# Designing an antibody Fv against a clostridial DUF192 protein

The site on this DUF192 domain-containing protein from Clostridia poses a mixed chemical problem. Its strands and loops place hydrophobic side chains beside glutamines and charged residues, so a binder must cover nonpolar surface while leaving polar groups with water or a hydrogen-bond partner.

Target sequence: MKIINATKQQVICTEISIADTFIRRFLGLMGKKEIPPGKGLIITPCNSIHTFFMRMPLDIIFIDKNNIALHVIENLQPWRISPVILNARSVIEVPSGTVKKTGTTQGDRLEIV

Starting Fv: VH: EVKLEESGGGLVQPGGSMKLSCVASRFTFKNMLINWVRQSPEKGLEWVAQIYPKNFDYATHYAESVKGRFTISRDDSKSSVYLQMNNLRAEDTGIYYCTGILFKNWGQGTLVTVSA VL: DIVMTQAAPSVPVTPGESVSISCRSSKSLLKEGGINLLYWFLQRPGQSPQLLIYRADRRASGVPDRFSGSGSGTAFTLRISRVEAEDVGVYYCMQSATLRYTFGAGTKLELK

A model of the two together, with the target as the first chain:
Amino acid sequence: MKIINATKQQVICTEISIADTFIRRFLGLMGKKEIPPGKGLIITPCNSIHTFFMRMPLDIIFIDKNNIALHVIENLQPWRISPVILNARSVIEVPSGTVKKTGTTQGDRLEIV
Amino acid sequence: EVKLEESGGGLVQPGGSMKLSCVASRFTFKNMLINWVRQSPEKGLEWVAQIYPKNFDYATHYAESVKGRFTISRDDSKSSVYLQMNNLRAEDTGIYYCTGILFKNWGQGTLVTVSA
Amino acid sequence: DIVMTQAAPSVPVTPGESVSISCRSSKSLLKEGGINLLYWFLQRPGQSPQLLIYRADRRASGVPDRFSGSGSGTAFTLRISRVEAEDVGVYYCMQSATLRYTFGAGTKLELK
């Protein structure tokens, strides 16, 4: 499965993991040290994240129930906590630089395909 | 808002070669994945090939029926994707479309006829 | 390859009625997160394919809400409520769960 920026027709990542249960959300937040190039993690439901134990910076995209980007954080360093984004339903985590390369901004529609 | 336009189709003899082009009308093309899909009366719609953008090393994939005969390529500076078709067979006859990764934006198609 | 089967080559319908078009896959299209990687297209005469439904049940933008998709795993249905004359054409399902992507043979919707 892939994530695309449907508004800009840009490939965000080519392989994803989805953390959609309590156990999967727990493992996704606690067990990942890196996200390899071309890969991504989706955490749902979620409106805030932390990067504890990460070995690399990440780009973070908060999306609503309609997959519209509400907030984007570029290059979030390890050992940080994001703001709470009240209307976010899911969070997409990808390697740092992905947002800049794809031109992904607030208001863009993202799709899992 | 992305518009795709195919060209380069025509009549060709079996065993011949032809190169199709797909031009996108936007400068954001460099991170798009493009598919070629063909359509014939006998087989309906058939996925042919895809090419990934530069950030994914221009990876390519082919349908088994065209592997070894067709080559997909792209030129990001021209916002173009190409399909080089060699050793054409009658079963390659059809309308060839280019389309994006979500299969939402389709070109108008270009007709390829392989006939003696 | 995953074989996509649309058992009905055509379906006659009276305008204003509802119709369902079936598609089956030889392998499950269900992925992580409950996501089914199945598309529905309409091709009207003389036109390019038009995306109707992606992920089995999500309408593409601009598609009327009388089109809906359902199903999971290996069995999928496109439902068209209150069929209109403009809905005439050939309906295709496609899987994107595995390369090489594959289409069904199509189901032609015909007005009686």

Nothing was tested at the bench; all structures and effects on binding were model predictions. Numbering is sequential along each chain, and binder residues are marked VH or VL. Each mutant was compared with the parent sequence, meaning the best design up to that point, and its changes were kept only where stated.

1. VH T28V ranked about level with the parent sequence. In CDR-H1, threonine had made a backbone hydrogen bond to target Q10, whereas valine only grazed that residue. VL E32 also lost contact with target S17. Neither interaction appeared essential.

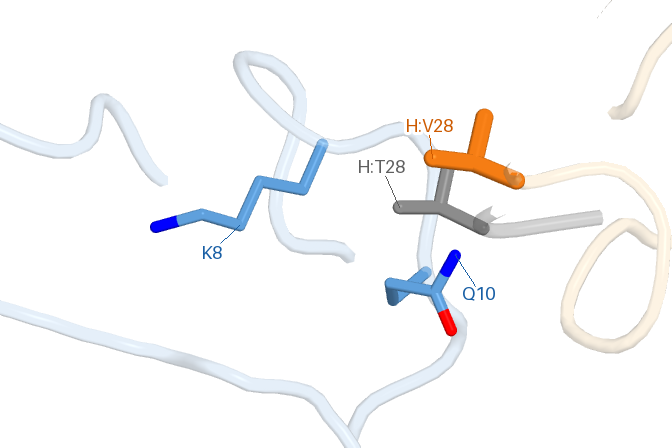
VH T28V beside target K8 and Q10, with the old side chain gray, the new one orange and target residues blue. Here and below, any dashes link polar atoms that lie close in one sampled model; the text follows the consensus of the predictions, so the two can differ.

2. VH N31D with VH P53W was predicted to bind far worse. VH N31 had hydrogen-bonded to target Q10 and the backbones of V11 and K101, while VH P53 in CDR-H2 had rested on target V11. The mutant could not be placed reliably. Added charge or tryptophan's bulk might have been responsible, but this pair did not separate them.

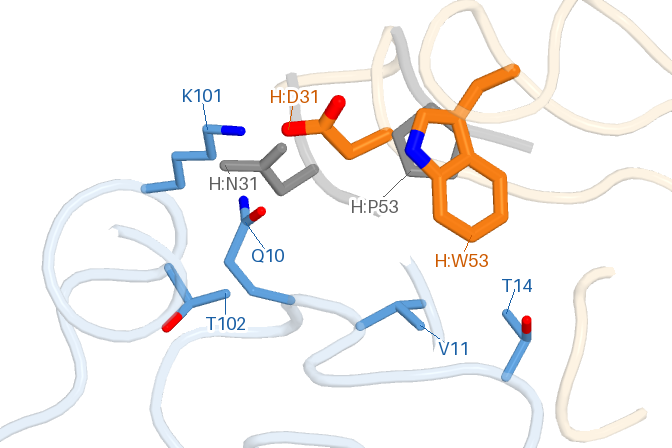
VH N31D and P53W with target Q10, V11, T14, K101 and T102.

3. VH F56L with VL G33D was much less likely to bind, by the model. The CDR-H2 phenylalanine had covered target V11, C13 and T14, and the CDR-L1 glycine had brushed target I18 and D20. No dependable complex emerged. Loss of the aromatic face and repulsion from target D20 were both plausible causes.

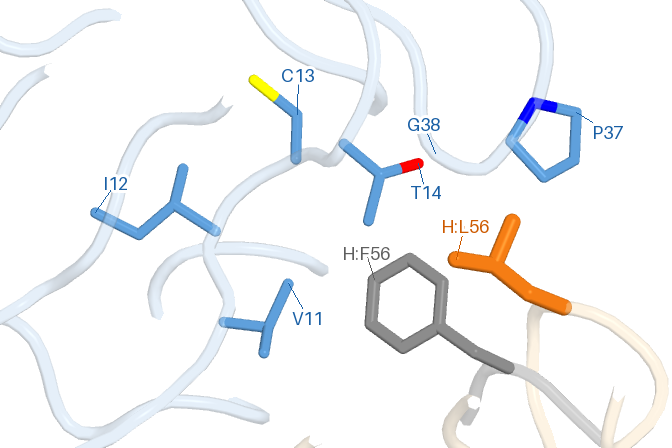
VH F56L with target V11, I12, C13 and T14.

4. VL S61Y left predicted binding essentially unchanged. Neither residue at this CDR-L2 position touched the target consistently, so the ring apparently found nothing to cover.

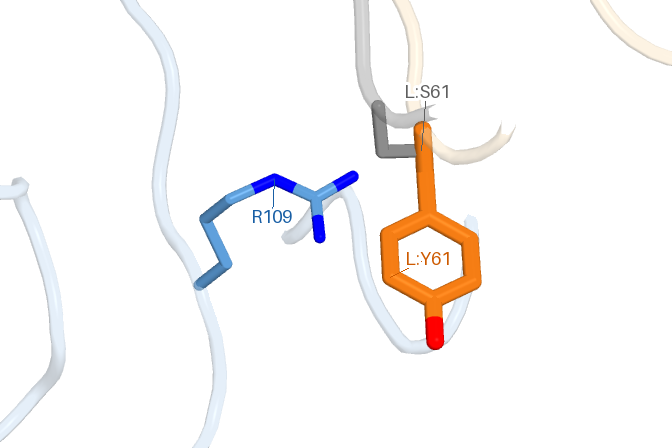
VL S61Y with target R109.

5. VH N105E with VL E32D ranked about the same. The new CDR-H3 glutamate turned a glancing contact with target Q9 into a hydrogen bond. The shorter VL aspartate still lay against target I18, but lost the hydrogen bond to its backbone and the contact with target S17. Gain and loss may have cancelled, or both may have been minor.

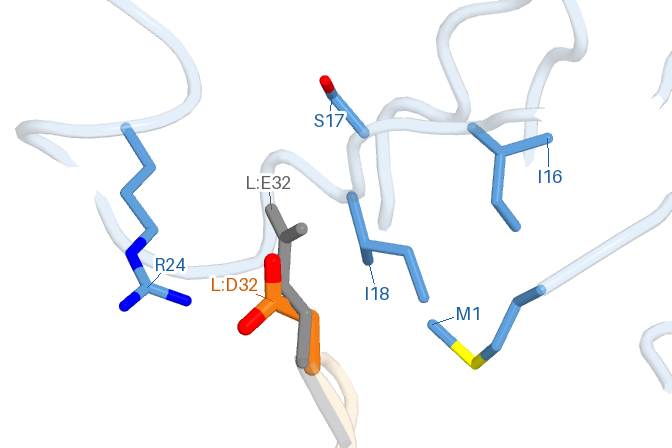
VL E32D with target M1, S17 and I18.

6. VH T28G was predicted to bind about as well as the parent sequence. Glycine preserved the backbone hydrogen bond to target Q10, although VL E32 again left target S17. Together with the valine result, this suggested that the threonine side chain contributed little.

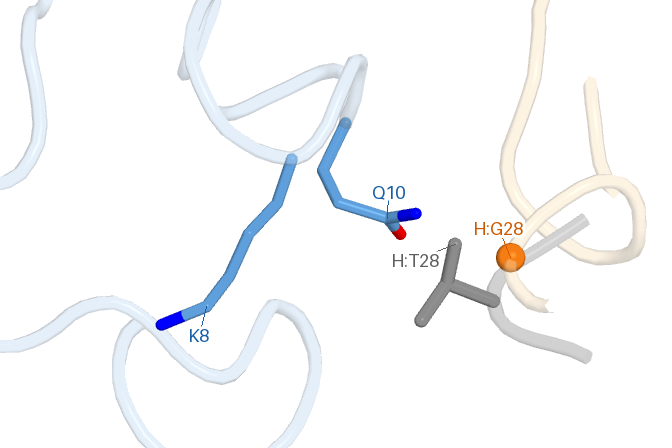
VH T28G with target K8 and Q10.

7. VH L102N made no clear difference to the ranking. The CDR-H3 leucine had sat against target I4 and V113; asparagine retained I4 and hydrogen-bonded to target E111. Meanwhile VH I101 picked up target V113, and VL Y54 lost its hydrogen bond to target E111. The same target residues thus had new partners, which may explain why a polar side chain was tolerated.

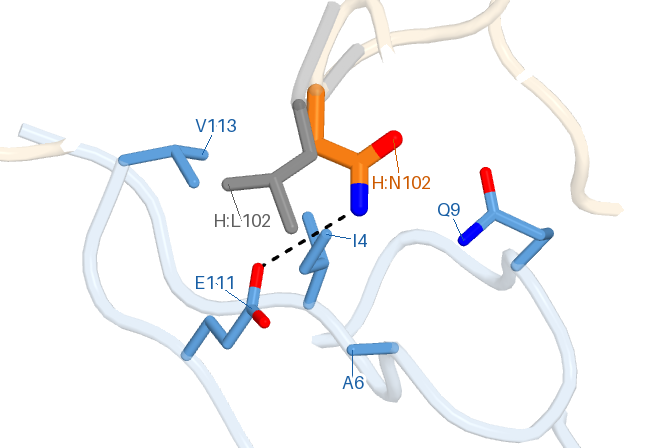
VH L102N with target I4, E111 and V113.

8. VL K31R was about as likely to bind, by the model. Arginine lay against target M1 as lysine had. Both carry a positive charge on a flexible carbon chain that can run alongside methionine.

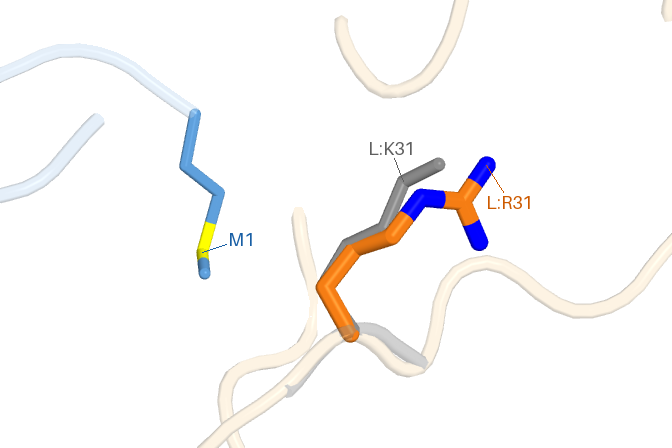
VL K31R with target M1.

9. VH L102I with VL G33Y ranked alongside the parent sequence. Isoleucine preserved the hydrophobic contacts with target I4 and V113. Where glycine had hardly reached, tyrosine pressed against target I18 and D20 and hydrogen-bonded to the I18 backbone. However, VL E32 lost its own bond to that backbone and its contacts with target S17 and I18, so one loop residue seemed simply to replace its neighbor.

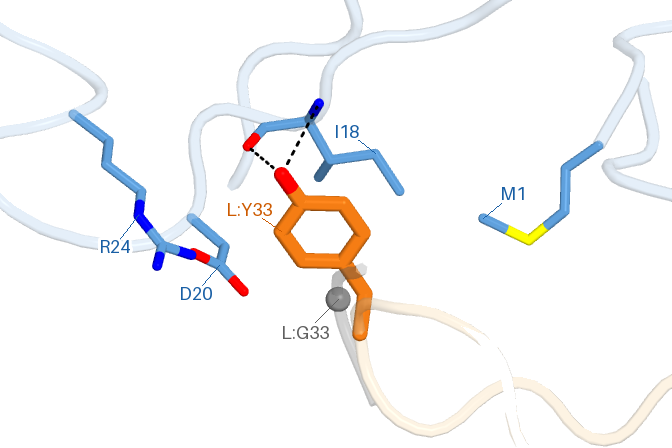
VL G33Y with target I18 and D20.

10. VL L37P was predicted to weaken binding. Leucine had bridged target M1 and V113, the two ends of the chain shown, and the mutant had no trustworthy binding orientation. Proline probably removed that hydrophobic bridge and, lacking a backbone NH, may also have distorted CDR-L1.

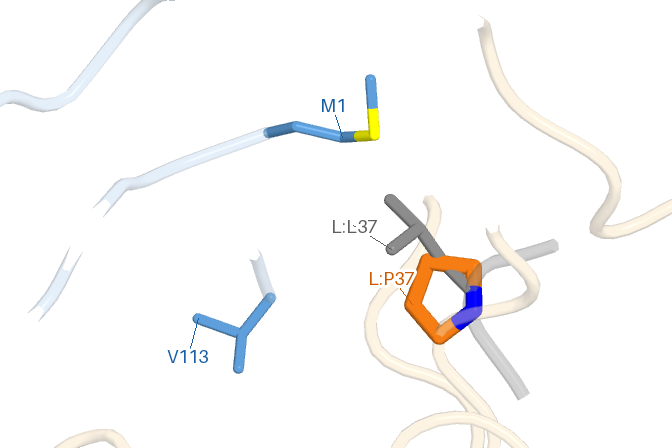
VL L37P with target M1 and V113.

11. VL Y39M had little effect on predicted binding. Tyrosine had only skimmed target V113, and methionine made no lasting contact, while VL R55 gained one with target I112. The ring appeared dispensable.

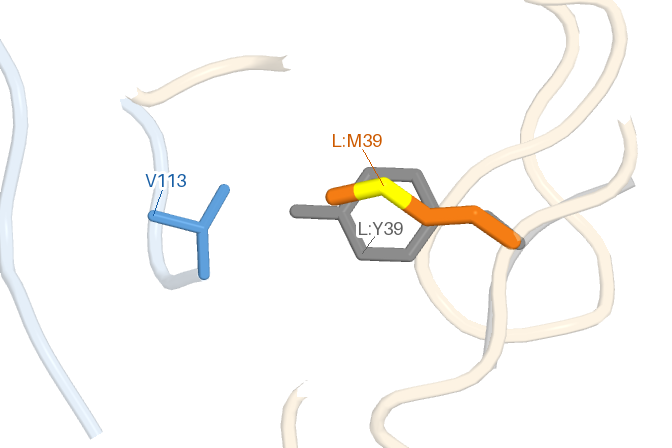
VL Y39M with target V113.

12. VH N31D alone ranked about the same. Aspartate stayed against target Q10 but lost the hydrogen bonds to target Q10, V11 and K101, and VH P53 came away from V11. Tolerance of these losses pointed to VH P53W, alone or in combination, as the trouble in mutant 2.

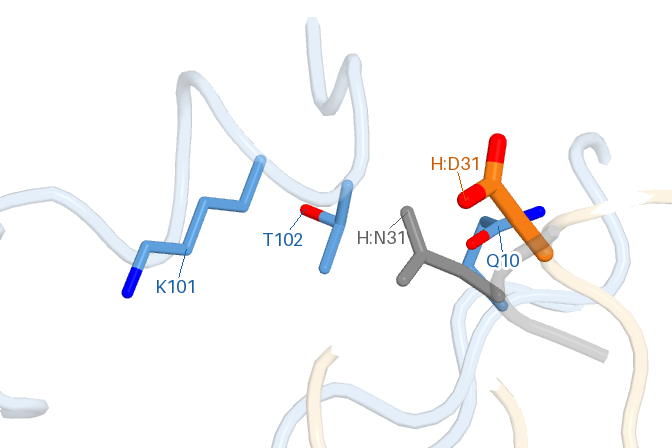
VH N31D with target Q10, K101 and T102.

13. VL L99N was predicted to strengthen binding, and this mutant became the parent sequence. Neither leucine nor asparagine at this CDR-L3 position made a persistent target contact, so the contacts did not explain the gain.

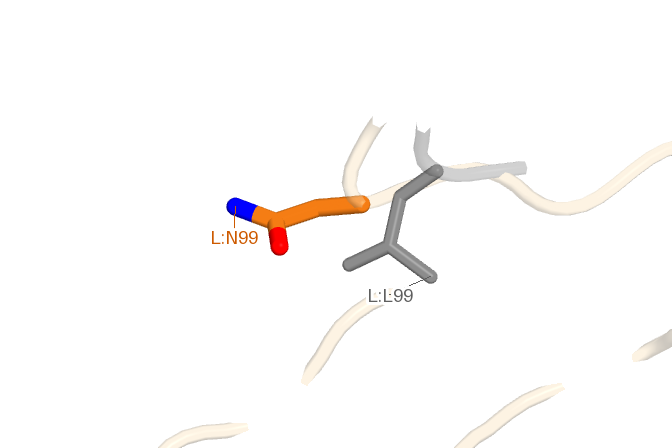
VL L99N, with no target residue near enough to draw.

14. VL K31Y ranked worse than the new parent sequence. Tyrosine still met target M1, while VL E32 lost target S17, a loss tolerated in earlier mutants. Since arginine had been accepted, the position seemed to prefer a flexible, positive side chain to a rigid, neutral ring.

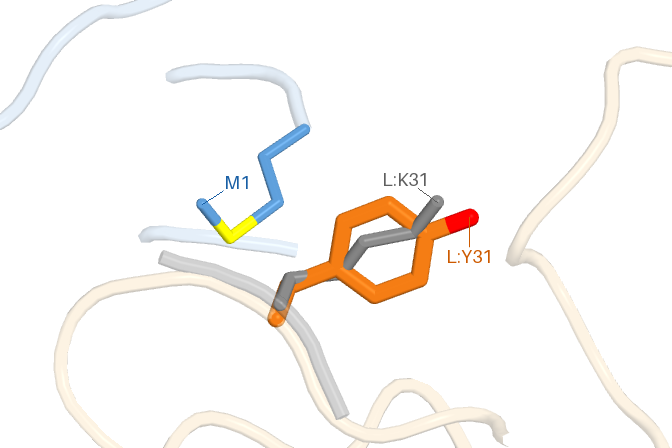
VL K31Y with target M1.

15. VH I101V with VL E32S was more likely to bind, by the model, and both changes joined VL L99N in the parent sequence. The smaller valine kept target I4 but released target K2, which VH L33 then contacted. Serine gave up glutamate's contacts with target S17 and I18, including the backbone hydrogen bond, and only brushed target M1 and I18. Shorter side chains may have let the loops settle more comfortably, but neither change could be credited alone.

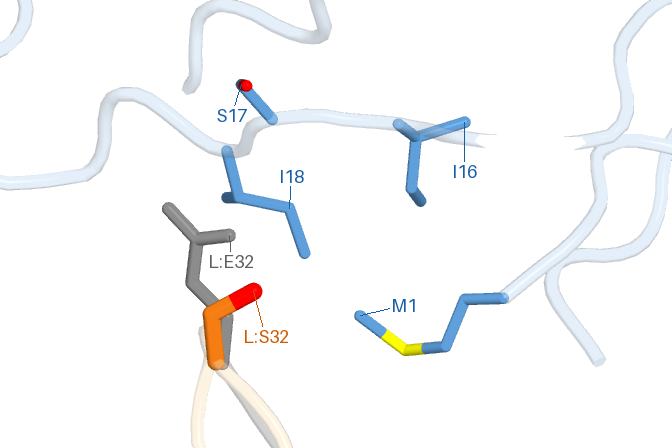
VL E32S with target M1, I16, S17 and I18.

16. VH V101M was predicted to bind worse. Methionine kept valine's contact with target I4 and also reached target V11, so extra contact did not mean a better fit. The position appeared to suit compact, beta-branched valine or isoleucine more than a long, flexible chain.

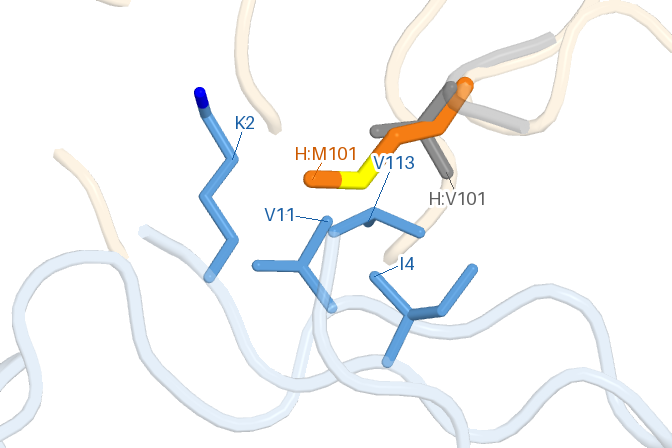
VH V101M with target K2, I4, V11 and V113.

17. VH M32P ranked better and was carried forward. Methionine had by then only grazed target Q9 and Q10, whereas proline sat against Q9. Contacts shifted along CDR-H1: VH T28 traded its hydrogen bond with target Q10 for one to the target T7 backbone, and VH F29 gained target K8 and Q10. VH F27 left target K8, and VH N31 lost its bond to target Q10. Proline's restricted backbone may have favored a loop shape that brought VH F29 into play.

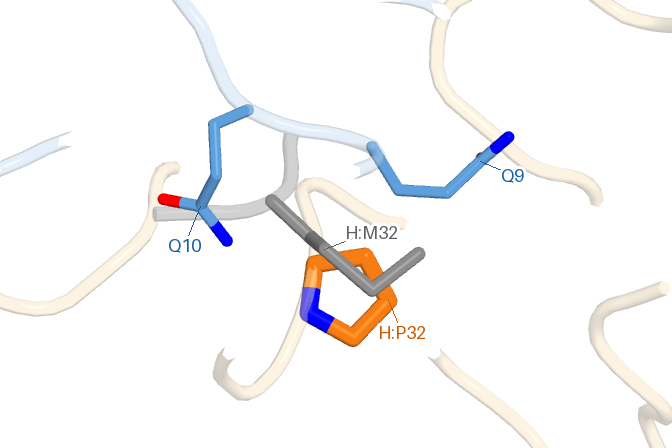
VH M32P with target Q9 and Q10.

The best design was mutant 17, carrying VH M32P, VH I101V, VL E32S and VL L99N. It was predicted to bind far better than the starting Fv, and its interface was modelled with confidence.

Final Fv: VH: EVKLEESGGGLVQPGGSMKLSCVASRFTFKNPLINWVRQSPEKGLEWVAQIYPKNFDYATHYAESVKGRFTISRDDSKSSVYLQMNNLRAEDTGIYYCTGVLFKNWGQGTLVTVSA VL: DIVMTQAAPSVPVTPGESVSISCRSSKSLLKSGGINLLYWFLQRPGQSPQLLIYRADRRASGVPDRFSGSGSGTAFTLRISRVEAEDVGVYYCMQSATNRYTFGAGTKLELK

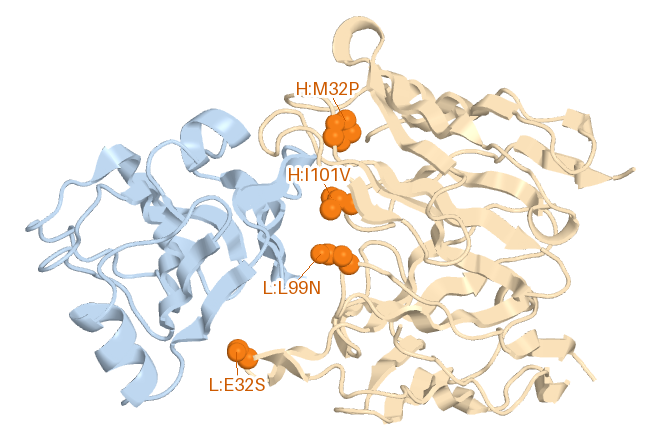
The whole final complex, with the target pale blue, the binder pale orange and side chains that differ from the start as orange spheres.

For this target, the predictions favored aliphatic cover over the hydrophobic patch: VH V101 on target I4, VH L102 on target I4, A6 and V113, and VL I35 and L37 across target M1, I112 and V113. Aromatic VH Y52 and F56 covered target V11 and T14, while VL Y54 and Y101 hydrogen-bonded to target E111 and K2, respectively. Several of these were never varied, so their importance was inferred from contacts alone.

The model also favored proline at VH 32, with VH F29 spread over target K8, Q10 and K101 to G103. It preferred a compact branched residue at VH 101, lysine or arginine at VL 31, and asparagine over leucine at VL 99. Serine at VL 32 was favored together with valine at VH 101, while VH 102 accepted isoleucine or asparagine. The predictions argued against proline at VL 37, tyrosine at VL 31, methionine at VH 101, the pairing of VH F56L with VL G33D, and probably tryptophan at VH 53. Overall, side-chain fit and loop shape appeared to matter more than any single hydrogen bond gained or lost.